The binder covers a surface of a Caudoviricetes DNA binding protein where helices rich in charged side chains lie beside a largely nonpolar stretch of strand and loop.

Target sequence: MSKTEAYVATLPKCDLCRELGRTTDAHYDGKTKLGPWASMCDEHFEKFGIGLGTGVGQKYVVGEAPKVTEEERRQKVQEALRNNSMADLEDAVGDGDIADYL

Starting minibinder, 68 residues: KRFKMAMLSSSWSVEDYRAMLALMKRKQSRDNLITQAKMFIEFLEEIDSEELRDVLEEAKRVLREAEQ

Structure prediction before any mutation:
Amino acid sequence: MSKTEAYVATLPKCDLCRELGRTTDAHYDGKTKLGPWASMCDEHFEKFGIGLGTGVGQKYVVGEAPKVTEEERRQKVQEALRNNSMADLEDAVGDGDIADYL
Amino acid sequence: KRFKMAMLSSSWSVEDYRAMLALMKRKQSRDNLITQAKMFIEFLEEIDSEELRDVLEEAKRVLREAEQ
């Protein structure tokens, strides 16, 4: 499953606005068309963002992740195991216990 | 009005390109930096704008230093 949302307690600030001396909430975290990954406001995501999805970008949602996210985590664990990727497995589990997902 | 995707990219301000260059200079792997700088330089050369000449020269310097 492709992940398109990231849950945060508060919105970060747009990295591009910060370099321009402005303070603007970022609503997206993603890879830019020119390479660097950034937190972006709506304007800069439209200009420089690629889209949403795992490894591409996520839309920030203020709040705690829902129970569906645990199911998504289990799906990510299975995908990491299919790909034989320890790094992806550790990322999917986070600070939890890998044994709980096997 | 999806328009104008090419026109929107041509309307990026000089400050937008400077901000992108600053992001690229943030700490990251040498291989990523080389790849990103090459793409950025190609994009800037295709635009061929006098207003972006300083940005292009700085991007080339970043690439040269990363390759050393």
């Amino acid at each position: 499953m492709s992940k398109t949302e990231a849950y945060v307690a508060t919105l970060p600030k747009c990295d591009l606005c910060r370099e321009l001396g402005r303070t603007t909430d970022a609503h997206y975290d993603g890879k830019t068309k020119l390479g660097p990954w950034a937190s972006m406001c709506d304007e800069h995501f439209e200009k420089f963002g690629i889209g949403l999805g795992t490894g591409v970008g996520q839309k920030y949602v203020v709040g705690e992740a829902p129970k569906v996210t645990e199911e998504e985590r289990r799906q990510k664990v299975q995908e990491a195991l299919r790909n034989n990727s320890m790094a992806d497995l550790e990322d999917a589990v986070g600070d939890g216990d890998i044994a709980d997902y096997l | 009005k999806r328009f104008k995707m090419a026109m929107l990219s041509s309307s990026w301000s000089v400050e937008d390109y400077r901000a992108m260059l600053a992001l690229m200079k943030r700490k990251q792997s040498r291989d990523n930096l080389i790849t990103q700088a090459k793409m950025f330089i190609e994009f800037l050369e295709e635009i061929d704008s006098e207003e972006l000449r300083d940005v292009l020269e700085e991007a080339k310097r970043v690439l040269r230093e990363a390759e050393q």

All structures and binding outcomes here are computed, not measured. Each candidate is made from the best design so far, called the baseline, and compared with it.

How does Phe40→Met, in the binder's second helix, look for binding?

Prediction: Promising; modelled binding improves, and this becomes the baseline. Phe40 rests against target Leu34, which methionine only grazes. The benefit may be indirect: binder Lys27 and Gln36 gain hydrogen bonds to the backbone of target Trp37 and Leu34, respectively, and binder Gln28 replaces Gln36 against target Pro36.

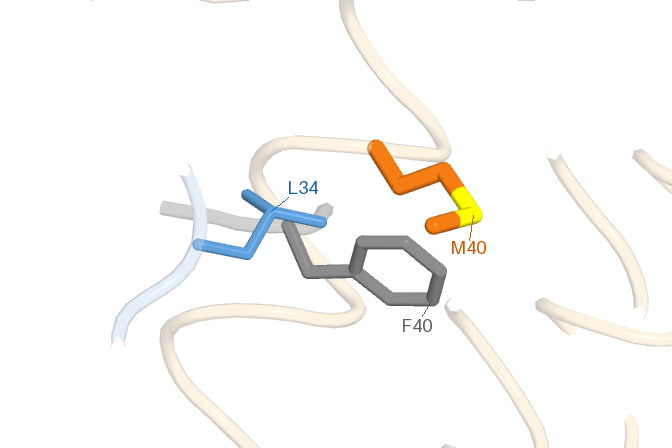
Phe40→Met, with the old side chain gray, the new one orange and target Leu34 blue. Each close-up shows one of several predicted models, with close polar atoms joined by dashes; the text follows the consensus of the predictions, so the two can differ.

True or false: Leu23→Ile, in the first helix, would cost the binder some binding.

Prediction: True, computed binding weakens. Leu23 touches target Leu16 and Pro36, whereas isoleucine keeps Leu16 but trades Pro36 for Asp15. Branching nearer the backbone may fit this nonpolar patch less well.

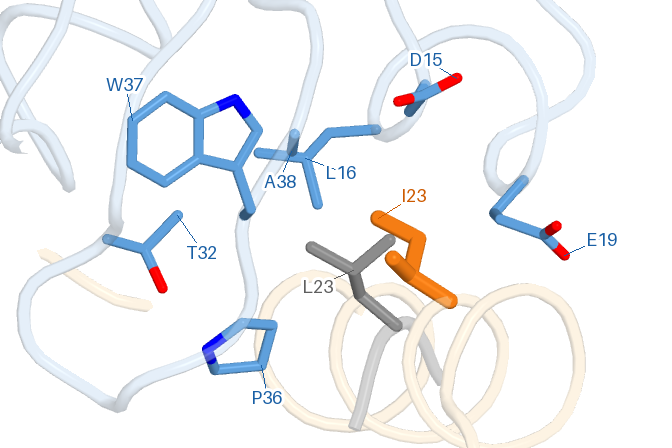
Leu23→Ile with target Asp15, Leu16 and Pro36.

Does Met20→Trp, in the first helix, reduce the binder's predicted affinity?

Prediction: Yes, affinity seems to decrease. Both side chains reach target Leu34 and Phe48, but tryptophan exchanges Thr32 for Lys33, and binder Leu8 and Leu23 lose contacts. The rigid ring probably disturbs packing that flexible methionine allows.

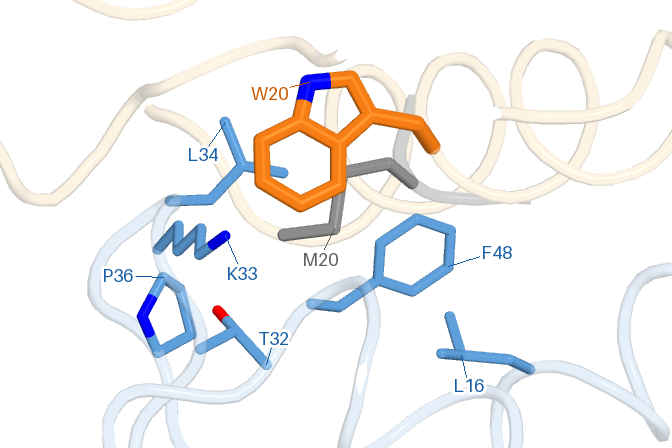
Met20→Trp with target Thr32, Lys33, Leu34 and Phe48.

Where does the binder's first-helix substitution Asp16→Gly stand relative to the baseline?

Prediction: Far behind. Asp16 forms a salt bridge with target Lys47 and lies against Phe48. With glycine, the binder cannot be placed reliably. Losing the charge pair and loosening the helix are both plausible causes.

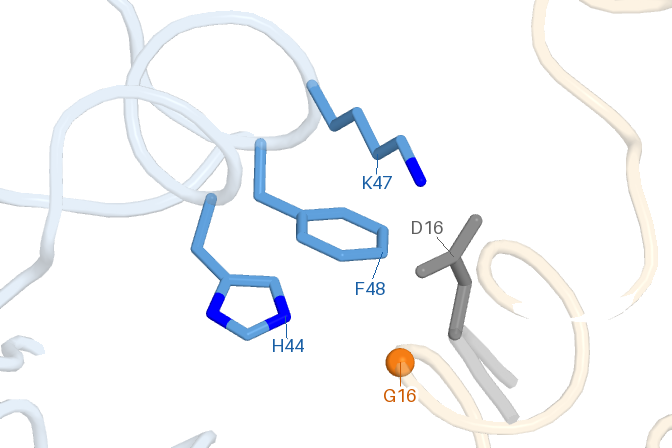
Asp16→Gly with target His44, Lys47 and Phe48.

What's the verdict on Asp16→Glu at the same position?

Prediction: Unfavourable, with weaker binding expected. Glutamate preserves the bridge to target Lys47 and the contact with Phe48, but its extra length brings negative charge near target Glu43. Repulsion may contribute, as may the loss of binder Glu15's salt bridge to target Arg22.

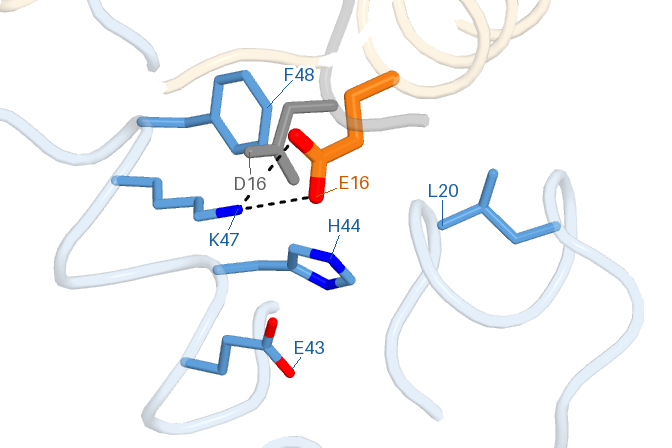
Asp16→Glu with target Glu43, Lys47 and Phe48.

How does Leu8→Met/Arg18→Val, in a binder loop and the first helix respectively, look for binding?

Prediction: Unremarkable, with modelled binding about unchanged, so neither substitution is kept. Methionine covers target Leu34 as leucine does. Binder Arg18 has no lasting target contact, and valine only brushes target Leu20. The separate effects cannot be told apart here.

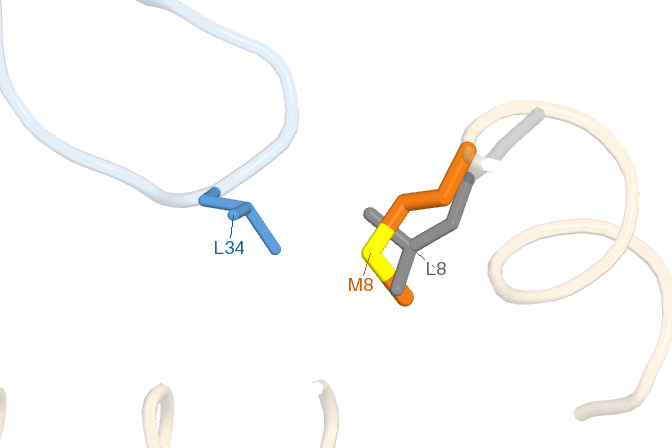
Leu8→Met with target Leu34.

True or false: Leu8→Asn, in that loop, would cost the binder some binding.

Prediction: True, some binding is lost in the model. Leucine leans on target Leu34, while asparagine finds no stable partner. A short polar amide is probably a poor match for that hydrophobic side chain.

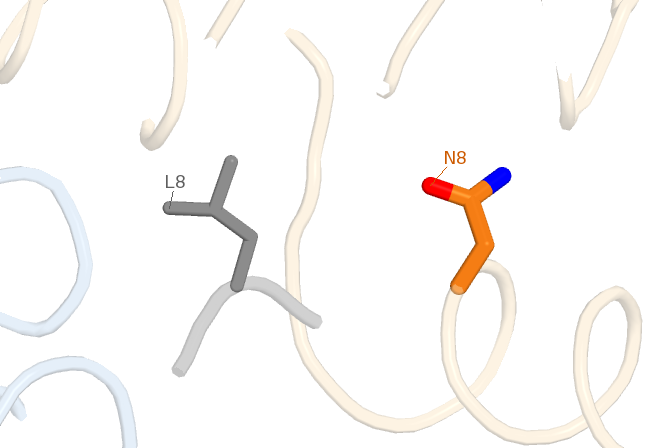
Leu8→Asn, with the old binder laid onto the new pose and no target residue near enough to draw.

Does Gln36→Glu, in the second helix, reduce the binder's predicted affinity?

Prediction: Yes, it seems to fall sharply. Gln36 donates a hydrogen bond to the backbone of target Leu34, and the glutamate candidate has no trustworthy bound arrangement. Glutamate cannot donate that bond, and its charge may be unwelcome beside a backbone carbonyl.

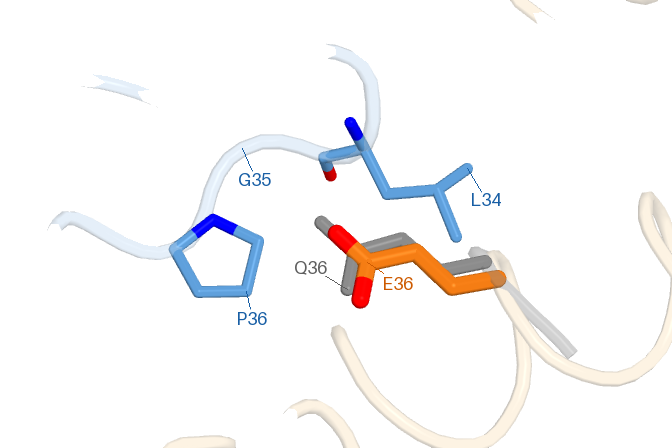
Gln36→Glu with target Leu34, Gly35 and Pro36.

Where does Leu23→Phe/Lys27→Ala, both in the binder's first helix, stand relative to the baseline?

Prediction: Behind it. Phenylalanine keeps leucine's contacts and adds target Asp15, Trp37 and Ala38. Alanine, however, gives up lysine's salt bridge to target Asp15 and its hydrogen bond to the Trp37 backbone. Those losses may outweigh the broader packing, though neither substitution is tested alone.

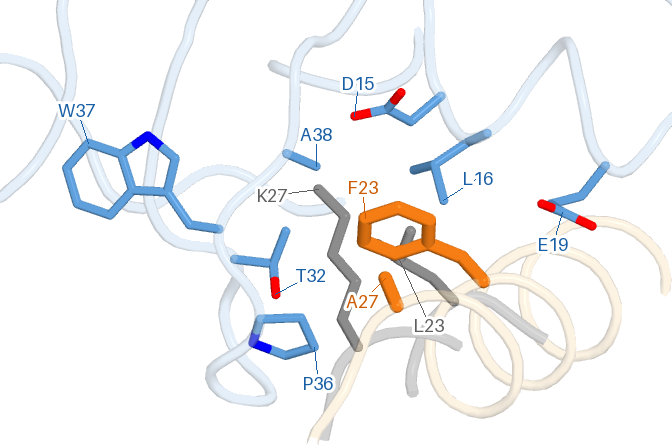
Leu23→Phe/Lys27→Ala with target Asp15, Leu16, Pro36, Trp37 and Ala38.

What's the verdict on Gln28→Leu, in the loop after the binder's first helix?

Prediction: Favourable; computed binding improves, and Leu28 joins the baseline. Glutamine touches target Pro36, while leucine covers Gly35 too. A nonpolar side chain seems to suit this surface, even though binder Gln36 loses its hydrogen bond to the target backbone.

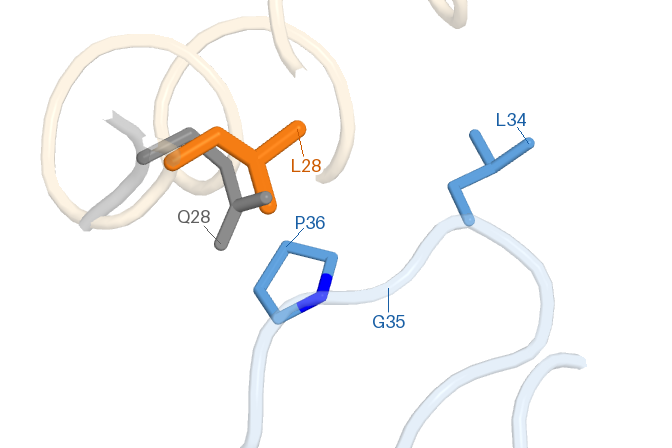
Gln28→Leu with target Leu34, Gly35 and Pro36.

How does Leu28→Ile, at the same position, look for binding?

Prediction: Poor; modelled binding deteriorates greatly. Isoleucine holds on to target Pro36 but loses Gly35. Since the two side chains are isomers, shape appears to matter, although this small contact change hardly explains so large a drop.

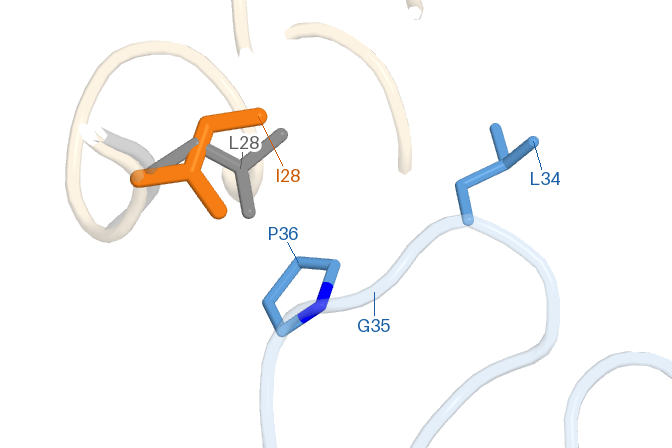
Leu28→Ile with target Leu34, Gly35 and Pro36.

True or false: Glu15→Asp/Lys27→Arg, both in the first helix, would cost the binder some binding.

Prediction: False; it is expected to gain binding, and both substitutions carry forward. Binder Asp15 keeps glutamate's contact with target Leu20 and salt bridge to Arg22. Like lysine, Arg27 bonds to target Asp15 and the Trp37 backbone, but it lies against Asp15 instead of Pro36 and nears the positive target Arg18. The charge pairs may fit better, but neither substitution can be credited alone.

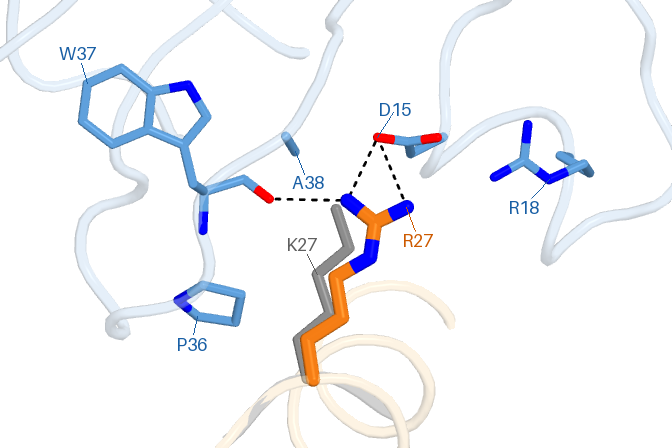
Lys27→Arg with target Asp15, Arg18, Pro36 and Trp37.

Does Gln36→Asn, in the second helix, reduce the binder's predicted affinity?

Prediction: No, affinity seems steady, and Gln36 stays. In this baseline glutamine simply rests on target Leu34, as does asparagine. The shorter neutral amide apparently serves about as well.

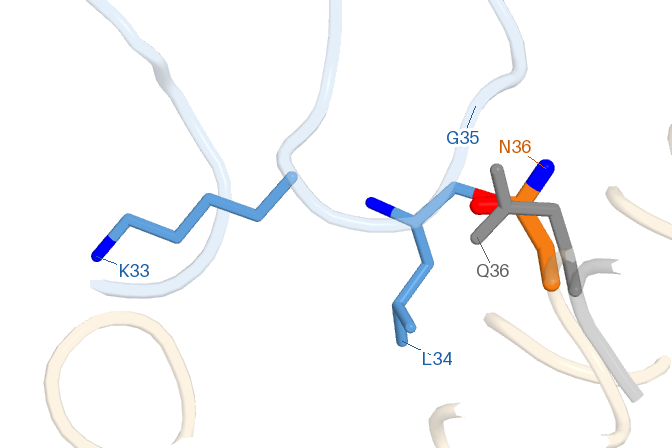
Gln36→Asn with target Lys33, Leu34 and Gly35.

Where does Lys4→Arg, in a loop near the binder's amino terminus, stand relative to the baseline?

Prediction: Level with it, so Lys4 remains. Neither side chain engages the target consistently, which probably explains the tie. Nearby, binder Met5 picks up target Ile50 while binder Met7 leaves target Lys33.

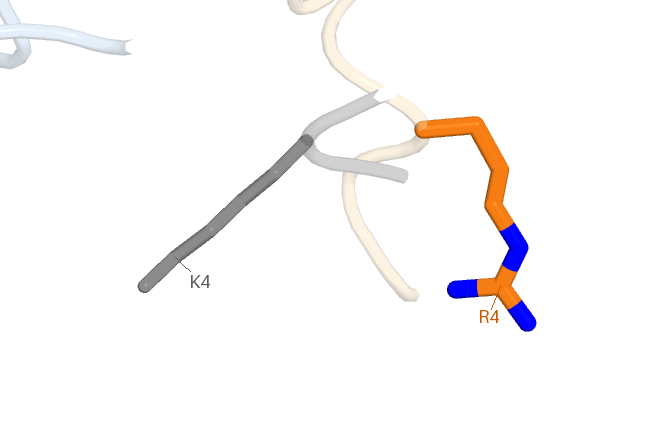
Lys4→Arg, with the old binder overlaid on the new pose and no target residue within drawing range.

What's the verdict on Trp12→Leu, in the loop before the binder's first helix?

Prediction: Unfavourable, with much weaker binding expected. Tryptophan spans target Lys33, Lys47 and Phe48, whereas leucine makes no persistent contact. The broad ring likely reaches the phenylalanine and the lysines' hydrocarbon stems in a way leucine cannot.

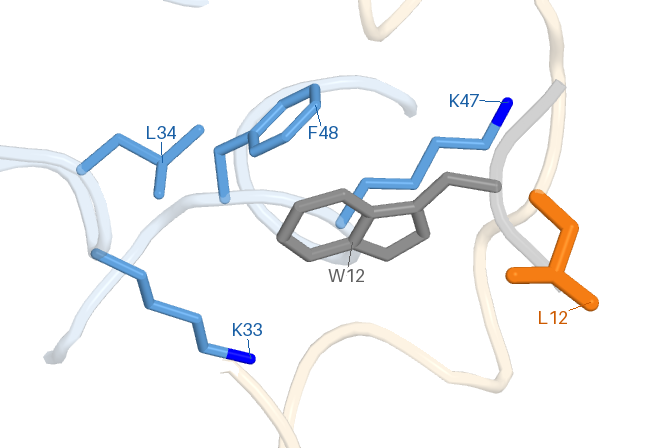
Trp12→Leu with target Lys33, Lys47 and Phe48.

How does the binder's loop substitution Leu8→Met look for binding on its own?

Prediction: Promising; computed binding improves, and Met8 is kept. Both residues sit against target Leu34, so the contacts do not explain the gain. The earlier tie could reflect either the accompanying Arg18→Val or the different baseline.

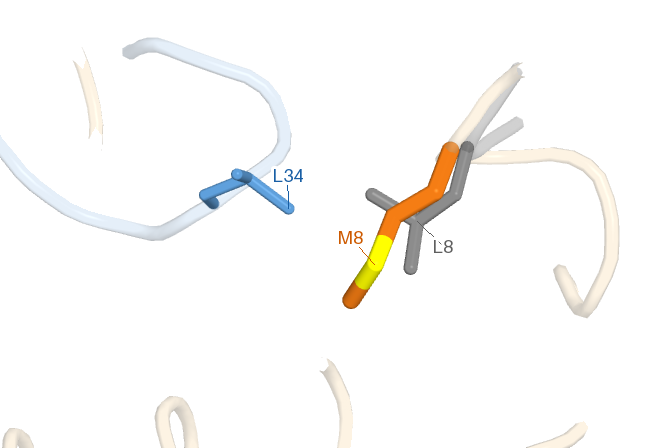
Leu8→Met beside target Leu34.

The best design overall carries Leu8→Met/Glu15→Asp/Lys27→Arg/Gln28→Leu/Phe40→Met. It is predicted to bind far better than the starting design, with a confidently modelled interface.

Final sequence: KRFKMAMMSSSWSVDDYRAMLALMKRRLSRDNLITQAKMMIEFLEEIDSEELRDVLEEAKRVLREAEQ

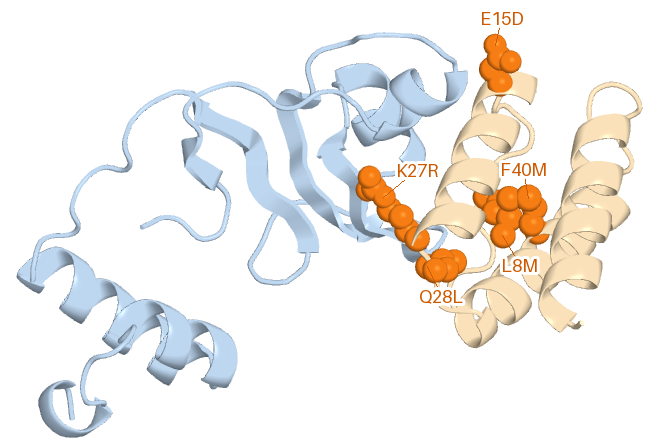
The whole final complex, with the target pale blue, the binder pale orange and side chains that differ from the start as orange spheres.

Against this target, the predictions favour a nonpolar centre with carefully matched shapes. Flexible binder Met20 lies among target Leu16, Thr32, Leu34, Pro36 and Phe48, supported by binder Ala19, Leu23 and Met24. Binder loops extend the coverage: Leu28 over target Gly35 and Pro36, aromatic Trp12 over target Lys47 and Phe48, and Met8 over target Leu34. In the second helix, a neutral amide suits position 36, and methionine is preferred to phenylalanine at 40.

Around that centre, the predictions favour complementary charges: a short acid at binder position 16 for target Lys47, an acid at 15 for target Arg22, and a long basic side chain at 27 for target Asp15 and the Trp37 backbone. In the binder, they argue against isoleucine at 23 or 28, tryptophan at 20, asparagine at 8, leucine at 12, glycine or glutamate at 16, glutamate at 36, and Phe23 combined with Ala27.